Engineer: How does a nanobody grip a site that mixes greasy side chains, charged groups and exposed backbone? The target is a bacterial thioesterase domain-containing protein, and the site spans a helix and a neighbouring strand.

The target sequence is MNDADTRLVSVLDSIPYARFLGIKAELAGDEMTAVLPFAQHIVGNPMLPAIHGGVLGAFMEMTALAQLSVAAPMKRQPRTIDVSIEYLRSGRPQTTYARASIKKLGRRIANVHVEAWQETRSAPIATLRGLFLVAPSED

The starting nanobody is QVQLVESGGGLVQPGGRLRLSCAASGFGGQFDALQWYRQSPGTERELVAAIIVKTDKTDYGDSVKGRFTISRDNAKTTVYLEMNSLKPEDTATYYCSAETEYIIYWGRGTQVTVSS

Here is the predicted structure of the unmutated complex.
Amino acid sequence: MNDADTRLVSVLDSIPYARFLGIKAELAGDEMTAVLPFAQHIVGNPMLPAIHGGVLGAFMEMTALAQLSVAAPMKRQPRTIDVSIEYLRSGRPQTTYARASIKKLGRRIANVHVEAWQETRSAPIATLRGLFLVAPSED
Amino acid sequence: QVQLVESGGGLVQPGGRLRLSCAASGFGGQFDALQWYRQSPGTERELVAAIIVKTDKTDYGDSVKGRFTISRDNAKTTVYLEMNSLKPEDTATYYCSAETEYIIYWGRGTQVTVSS
Repeated sequence: MNDADTRLVSVLDSIPYARFLGIKAELAGDEMTAVLPFAQHIVGNPMLPAIHGGVLGAFMEMTALAQLSVAAPMKRQPRTIDVSIEYLRSGRPQTTYARASIKKLGRRIANVHVEAWQETRSAPIATLRGLFLVAPSED
Repeated sequence: QVQLVESGGGLVQPGGRLRLSCAASGFGGQFDALQWYRQSPGTERELVAAIIVKTDKTDYGDSVKGRFTISRDNAKTTVYLEMNSLKPEDTATYYCSAETEYIIYWGRGTQVTVSS
């Protein structure tokens, strides 16, 4: 089937780093929230450091790719062209959430913004703005 | 698309019992876990009960152990919560959750009110 759930599973399964991080998606109707779970081995008994900026950046980028795949069937998987990331505050050792907003979905290029947060969406810890290569399927 | 629909909520007196159901539709595979959560206004959502589908291993929140039982009907992808000896503190919106390798699905919730 080519429904949104199937496309979402396909994109997440195709990214080894998403599988390594254990990234999941929460679905409530058509709204998708990406979930970066708190890694168990990082937080054992030793003090857990703040979430590394590179991990957070990759998480937001994967969130954008997943949202594009949910939004429309694609002839090919979306690919990143360029991203700009702002790190607004340190991420604490806890679950991180992200949500993407597709600002424009063209025939070849999509503009997507992502916000990542931990406790409340109104206080994001980072944001991403990016351009993505897309190929939406015609029905 | 997967949908989770809770039912069975309502108003009940302390000491009473209820059975909640959550019907899953639109999923062709097997879930990894099925869960019940609850939330009262002004509080964080808390785990009530969970069941691991492959093993039927269960887990319960401390406040409900011995009173609530989670179970499931594999053939219909339905999960149940048997609630006995209900207390006013059990008043909450109860949410069903189903988890796969990549996706966490949530239902819309059903209200349970326990009052004398």

Analyst: It has to suit all three kinds of chemistry at once. The structures and binding outcomes here are all computed, not measured. Numbering runs sequentially along each chain, with no antibody scheme. Substitutions are always in the binder, and each mutant is compared with the template, the best design so far.

Engineer: Take Y to M at position 102 and I to K at position 103, both in CDR3. Y102 rests against the target's V9, L12, D13 and R19, hydrogen bonds to D13 and pairs backbones with A25. I103 touches the target's D5, L8, V9 and L27. Is this mutant predicted to hold on more tightly?

Analyst: Seemingly not; its modelled grip loosens greatly, and no reliable pose emerges. Lysine may put a charge among mostly greasy neighbours, though methionine could share the blame.

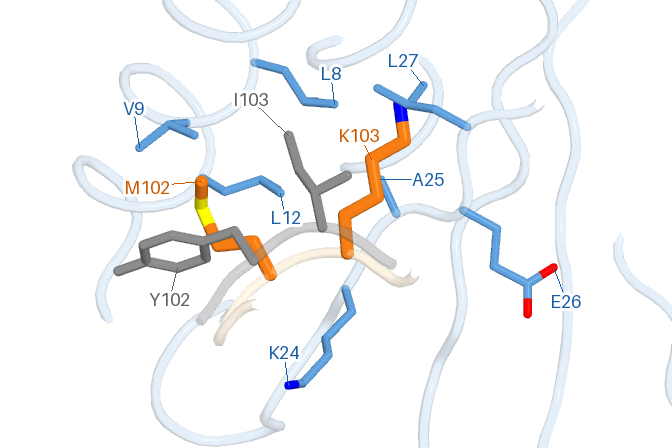
Y to M at position 102 and I to K at position 103, overlaid on the template's pose near target L8, V9, L12 and L27, with old side chains gray, new ones orange and target residues blue. Only one of the repeated predictions is pictured each time, with dashes for its possible hydrogen bonds; the discussion ignores those that don't recur across predictions.

Engineer: Consider Y to N at position 102 with I to W at position 104. I104 lies against the target's K24 and E26 and pairs backbones with A25. Is this a stronger or weaker candidate?

Analyst: Weaker, the prediction suggests, and its placement is uncertain. Asparagine offers little to the target's V9 and L12, and tryptophan may crowd the strand.

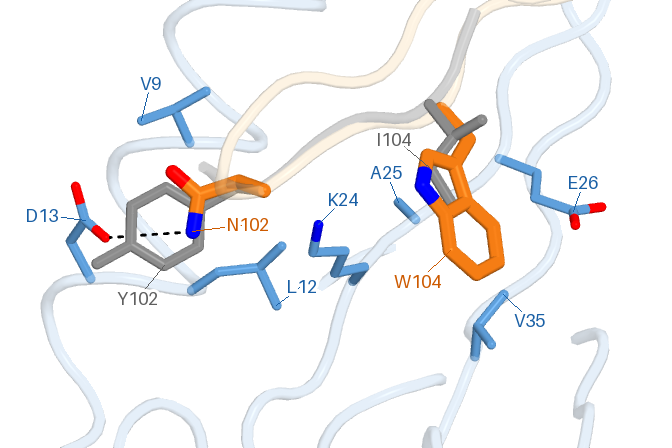
Y to N at position 102 and I to W at position 104, with target V9, L12, K24 and E26.

Engineer: What's the likely effect of T to M at position 100 with Y to D at position 102? T100 makes a backbone hydrogen bond to the target's K24.

Analyst: A large predicted loss in binding, with no dependable pose. Aspartate near the target's D13 could be repelled, but its effect can't be separated from methionine's.

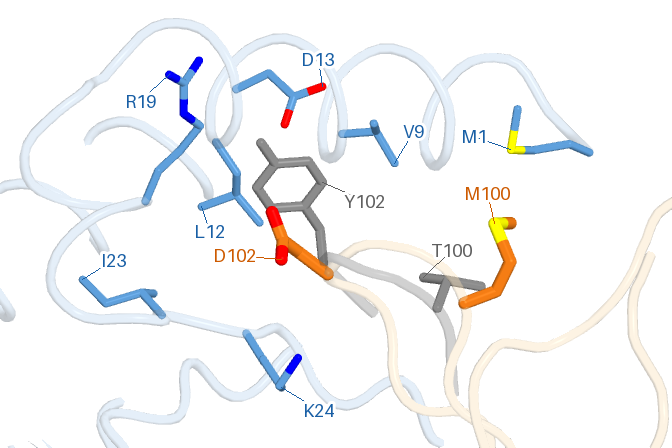
T to M at position 100 and Y to D at position 102, with target L12, D13, R19 and K24.

Engineer: Take E to T at position 101 and Y to F at position 105. E101 only grazes the target's K24, while Y105 hydrogen bonds to its D5. True or false: predicted binding declines.

Analyst: False; it is expected to bind about as well, so the template stays. T101 makes a backbone hydrogen bond to K24, while F105, lacking the hydroxyl, only brushes D5. The changes may offset each other, or both may matter little.

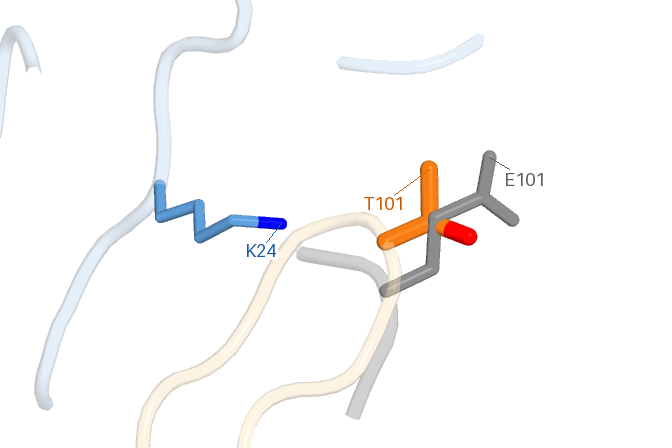
E to T at position 101, with target K24.

Engineer: T100 and I104 both contact the target's K24. Does T to I at position 100 with I to Q at position 104 gain or lose affinity?

Analyst: It loses predicted affinity. The model can't place it with confidence, so no contacts explain why.

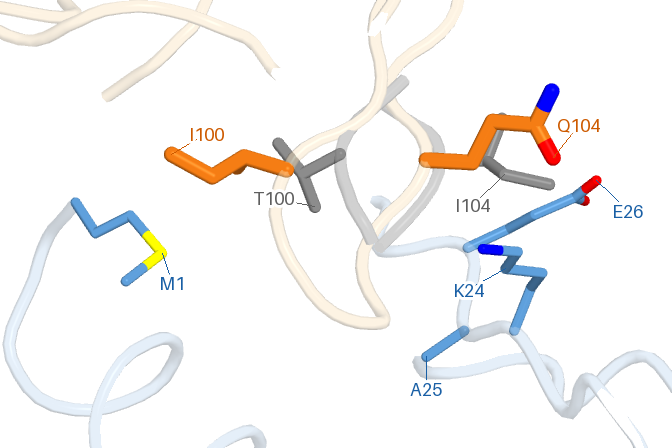
T to I at position 100 and I to Q at position 104, with target K24, A25 and E26.

Engineer: Describe the change in predicted affinity from I to V at position 104 and Y to N at position 105. The old residues meet the target's strand and D5, respectively.

Analyst: Predicted affinity falls sharply, and the pose is unresolved. Valine is a modest trim, so the shorter reach of asparagine is a suspect, though an unproven one.

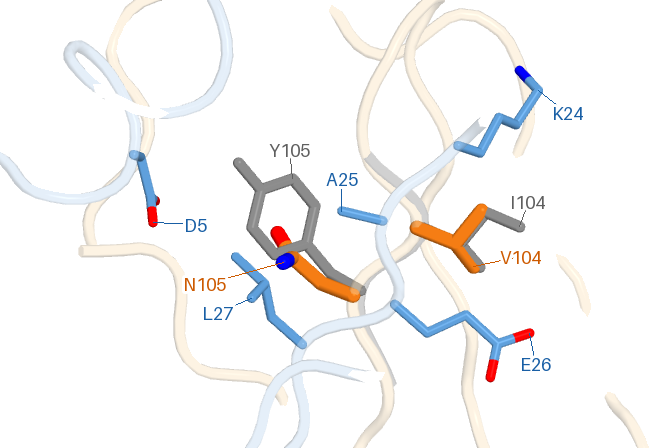
I to V at position 104 and Y to N at position 105, with target D5, K24, E26 and L27.

Engineer: Y102 lies on the target's helix and I104 on its strand. With Y to L at position 102 and I to S at position 104, does the binder hold on more tightly?

Analyst: Seemingly yes; the modelled grip tightens, and this becomes the template. L102 keeps the target's V9, L12 and A25, while S104 touches E26 and pairs backbones with both A25 and L27. In the binder's framework, W106 now bonds to the backbone of target L27 and touches A28, and R45 forms a salt bridge with target E26. Together the substitutions may let the two backbones pair over a longer stretch.

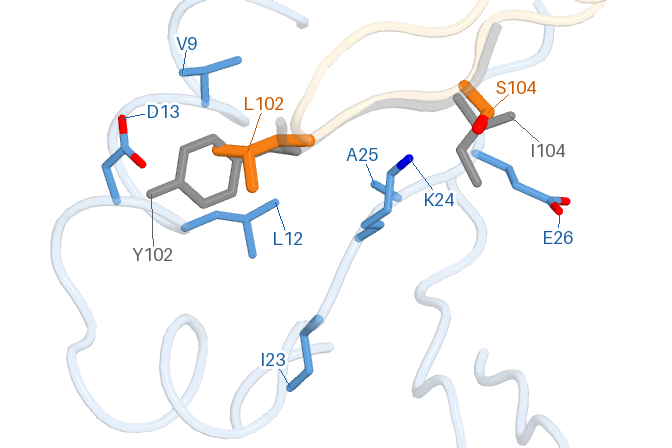
Y to L at position 102 and I to S at position 104, with target V9, L12, A25 and E26.

Engineer: Consider I to H at position 103 and Y to K at position 105. I103 sits against the target's D5, L8, V9 and L27; Y105 now touches L27 as well as bonding to D5. Stronger or weaker?

Analyst: Much weaker in the prediction, with no trustworthy pose. Lysine could in principle pair with D5, so polar histidine in a greasy patch is a plausible cause, though neither is tested alone.

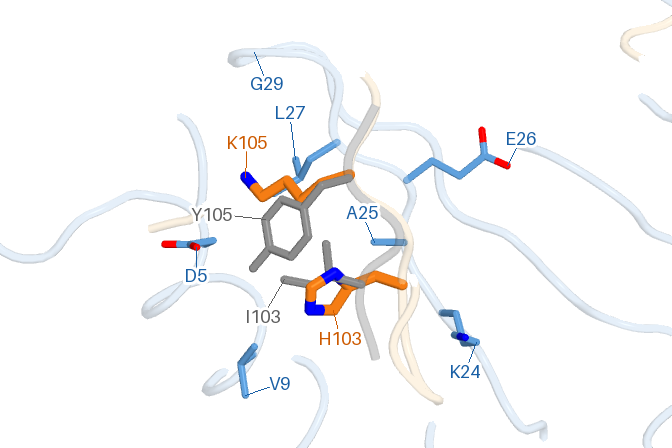
I to H at position 103 and Y to K at position 105, overlaid on the template's pose near target D5, V9 and L27.

Engineer: What's the likely effect of T to G at position 100 and Y to R at position 105? The old residues bond to the target's K24 and D5, respectively.

Analyst: A predicted gain, and both are carried forward. G100 keeps the K24 bond, which needs only backbone. R105 forms a salt bridge with D5, touches the target's L27 and bonds to its G29 backbone. Binder L102 shifts from target V9 to D13, and I103 and S104 lose some packing. Arginine's long, charged side chain may more than compensate.

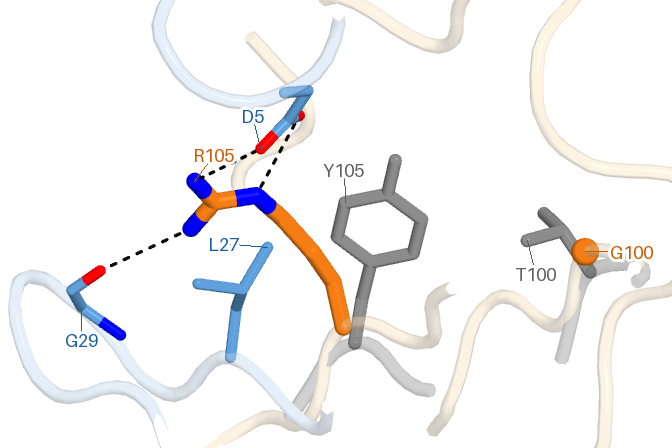
T to G at position 100 and Y to R at position 105, with target D5, L27 and G29.

Engineer: Take Q to W at position 30 in CDR1 and I to K at position 52 in CDR2. Q30 bonds to the target's T6 and touches V9; I52 has no lasting contact. True or false: predicted binding declines.

Analyst: False; it is expected to bind better, and both enter the template. W30 keeps the T6 bond and covers the target's D5, T6 and V9, while K52 makes no lasting contact. The broad ring is the likelier contributor, but it isn't isolated.

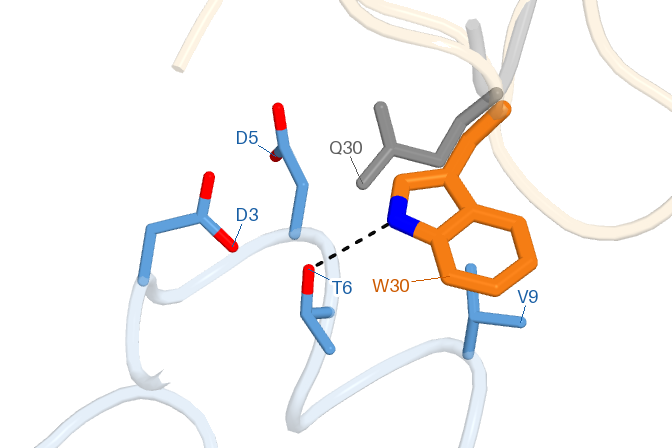
Q to W at position 30, with target D3, D5, T6 and V9.

Engineer: W30 covers that helix face, and S104 pairs with the target's A25 and L27. Does W to R at position 30 with S to E at position 104 gain or lose affinity?

Analyst: It loses predicted affinity. R30 forms a salt bridge with the target's D3 and keeps T6 bonded, but leaves V9. E104 keeps the backbone pairing but sits near the target's E26. Repulsion there and the missing ring could both contribute.

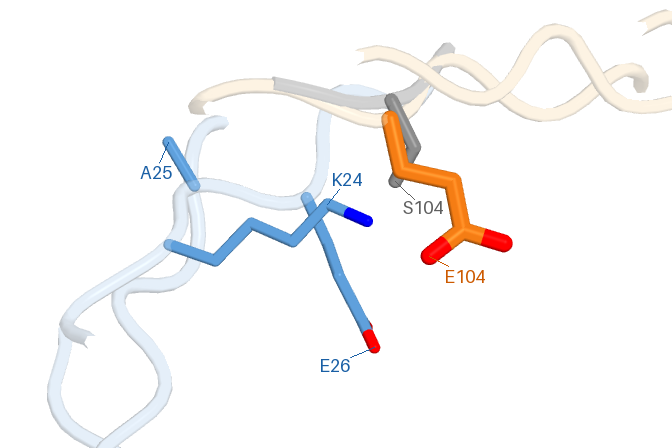
S to E at position 104, with target K24, A25 and E26.

Engineer: Describe the change in predicted affinity from G to L at position 28, a CDR1 residue with no stable target contact.

Analyst: Predicted affinity rises, and L28 joins the template. It has no stable contact either, but the binder's Q1 and V2 gain backbone hydrogen bonds to the target's D3 and D5. Replacing flexible glycine may steady the loop and the nearby N-terminus.

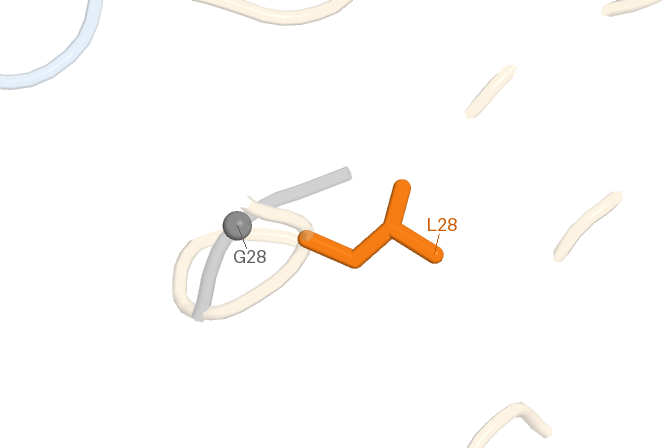
G to L at position 28, with no target residue close enough to draw.

Engineer: R105 engages the target's D5, L27 and G29. With R to Y at position 105 alone, does the binder hold on more tightly?

Analyst: Seemingly not; the modelled grip loosens. Tyrosine bonds to D5 and touches L27, but the salt bridge and G29 bond disappear, as do the contacts of binder Q1 and V2. This single reversal shows that the prediction prefers arginine here, probably for its charge and hydrogen-bonding reach.

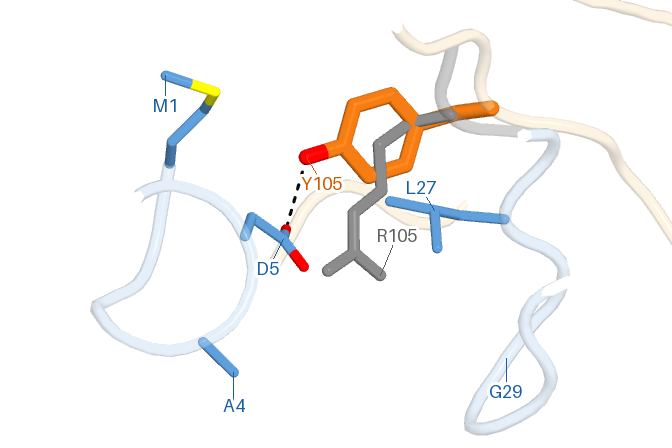
R to Y at position 105, with target D5, L27 and G29.

Engineer: Consider L to T at position 102 and S to G at position 104. L102 touches the target's L12 and D13, and both residues pair with its strand. Stronger or weaker?

Analyst: Weaker, by prediction. The backbone bonds survive and T102 touches the target's V9 and L12. Binder W106 gains a hydrogen bond to target E26, but R45 loses its salt bridge there. Threonine's smaller greasy surface or glycine's flexibility could be responsible.

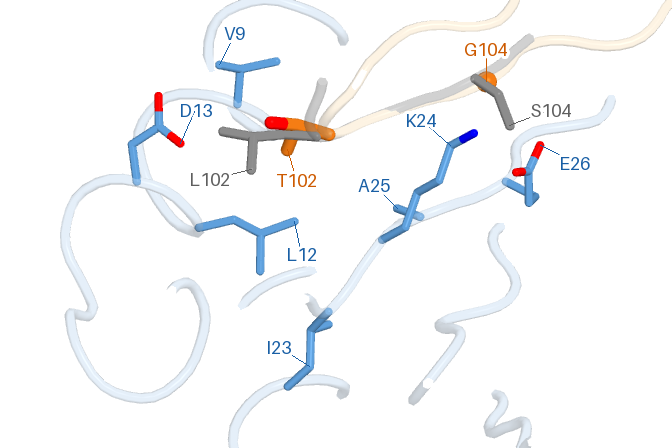
L to T at position 102 and S to G at position 104, with target V9, L12, A25 and E26.

Engineer: What's the likely effect of G to P at position 100 and R to N at position 105? G100 bonds to the target's K24, and R105 bridges to its D5.

Analyst: A large predicted loss, without a credible pose. Proline constrains the backbone and asparagine cannot form a salt bridge; either might unsettle the loop.

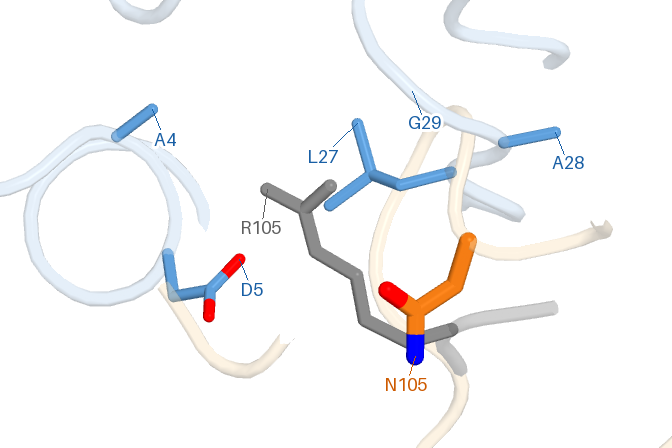
R to N at position 105, overlaid on the template's pose near target D5, L27 and G29.

Engineer: Take E to D at position 99 and R to E at position 105. The old residues form salt bridges with the target's K24 and D5, respectively. True or false: predicted binding declines.

Analyst: True; it is expected to bind far less well. D99 keeps its bridge, but E105 puts a negative charge beside D5, and binder W30 loses its D5 contact and T6 bond. The charge reversal is the likelier cause.

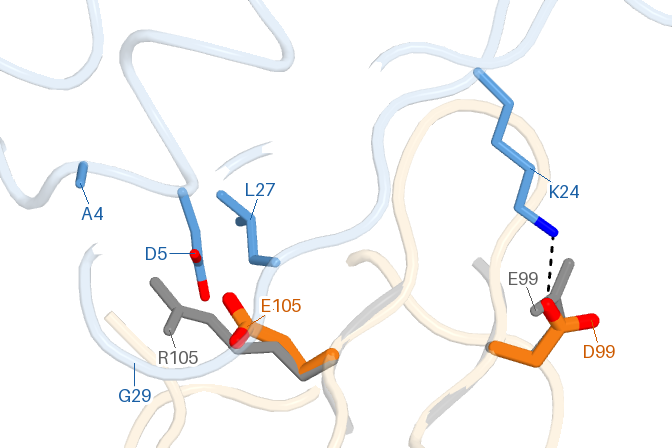
E to D at position 99 and R to E at position 105, with target D5, K24 and L27.

Engineer: E99 and G100 both hold the target's K24. Does E to D at position 99 with G to Q at position 100 gain or lose affinity?

Analyst: It loses a great deal of predicted affinity. Neither new residue keeps a stable contact, and binder Q1 and V2 let go too. Since D99 can reach K24 in the previous mutant, glutamine may be displacing the loop, perhaps compounded by aspartate's shorter reach.

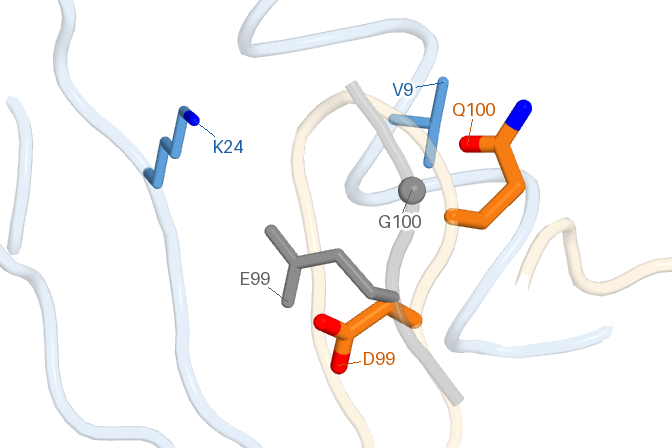
E to D at position 99 and G to Q at position 100, with target V9 and K24.

Engineer: Describe the change in predicted affinity from W to Q at position 30 and R to Y at position 105. W30 covers the target's D5, T6 and V9, and R105 bridges to D5.

Analyst: Predicted affinity falls. Q30 has no lasting contact, Y105 offers D5 a hydrogen bond in place of the bridge, and the binder's N-terminal contacts vanish. Tyrosine alone already lowers the prediction, so glutamine's share is unclear.

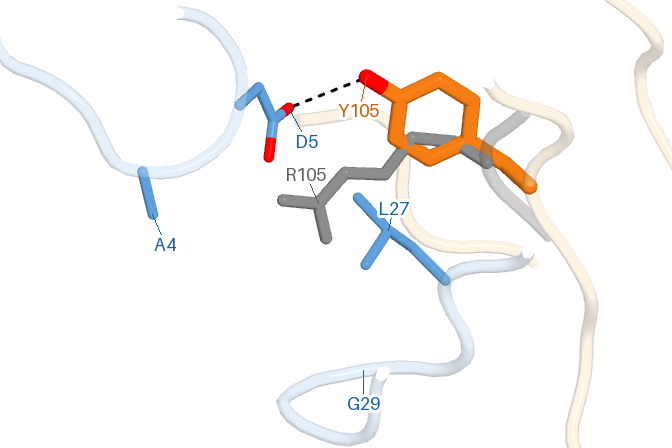
R to Y at position 105, with target D5, L27 and G29.

Engineer: Which design comes out best overall?

Analyst: The template carrying L28, W30, K52, G100, L102, S104 and R105. It is predicted to bind far better than the start, with a confidently modelled interface.

Its sequence is QVQLVESGGGLVQPGGRLRLSCAASGFLGWFDALQWYRQSPGTERELVAAIKVKTDKTDYGDSVKGRFTISRDNAKTTVYLEMNSLKPEDTATYYCSAEGELISRWGRGTQVTVSS

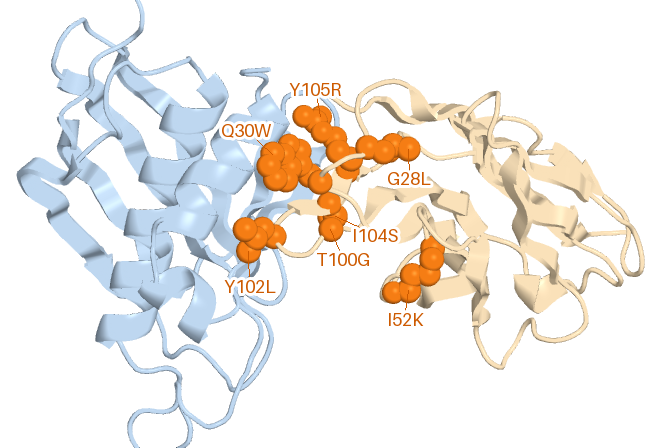
The final complex, with the target pale blue, the binder pale orange and side chains that differ from the start as orange spheres.

Engineer: So what does this target want from a binder?

Analyst: The predictions favor a backbone that runs along the target's strand, with binder positions 102, 104 and 106 bonding to target A25 and L27, and small residues at 100 and 104, here glycine and serine. They favor greasy side chains against the helix: L102, I103 and W30. Around these sit complementary charges, with binder R105 on target D5, E99 on K24 and R45 on E26. Binder L28 appears to help indirectly.

They disfavor acids at binder positions 102, 104 and 105, near the target's own acids, along with polar residues at 103 and larger residues or proline at 100. Only L28 and R105 are supported by single substitutions; the other preferences are inferred from paired changes and modelled contacts.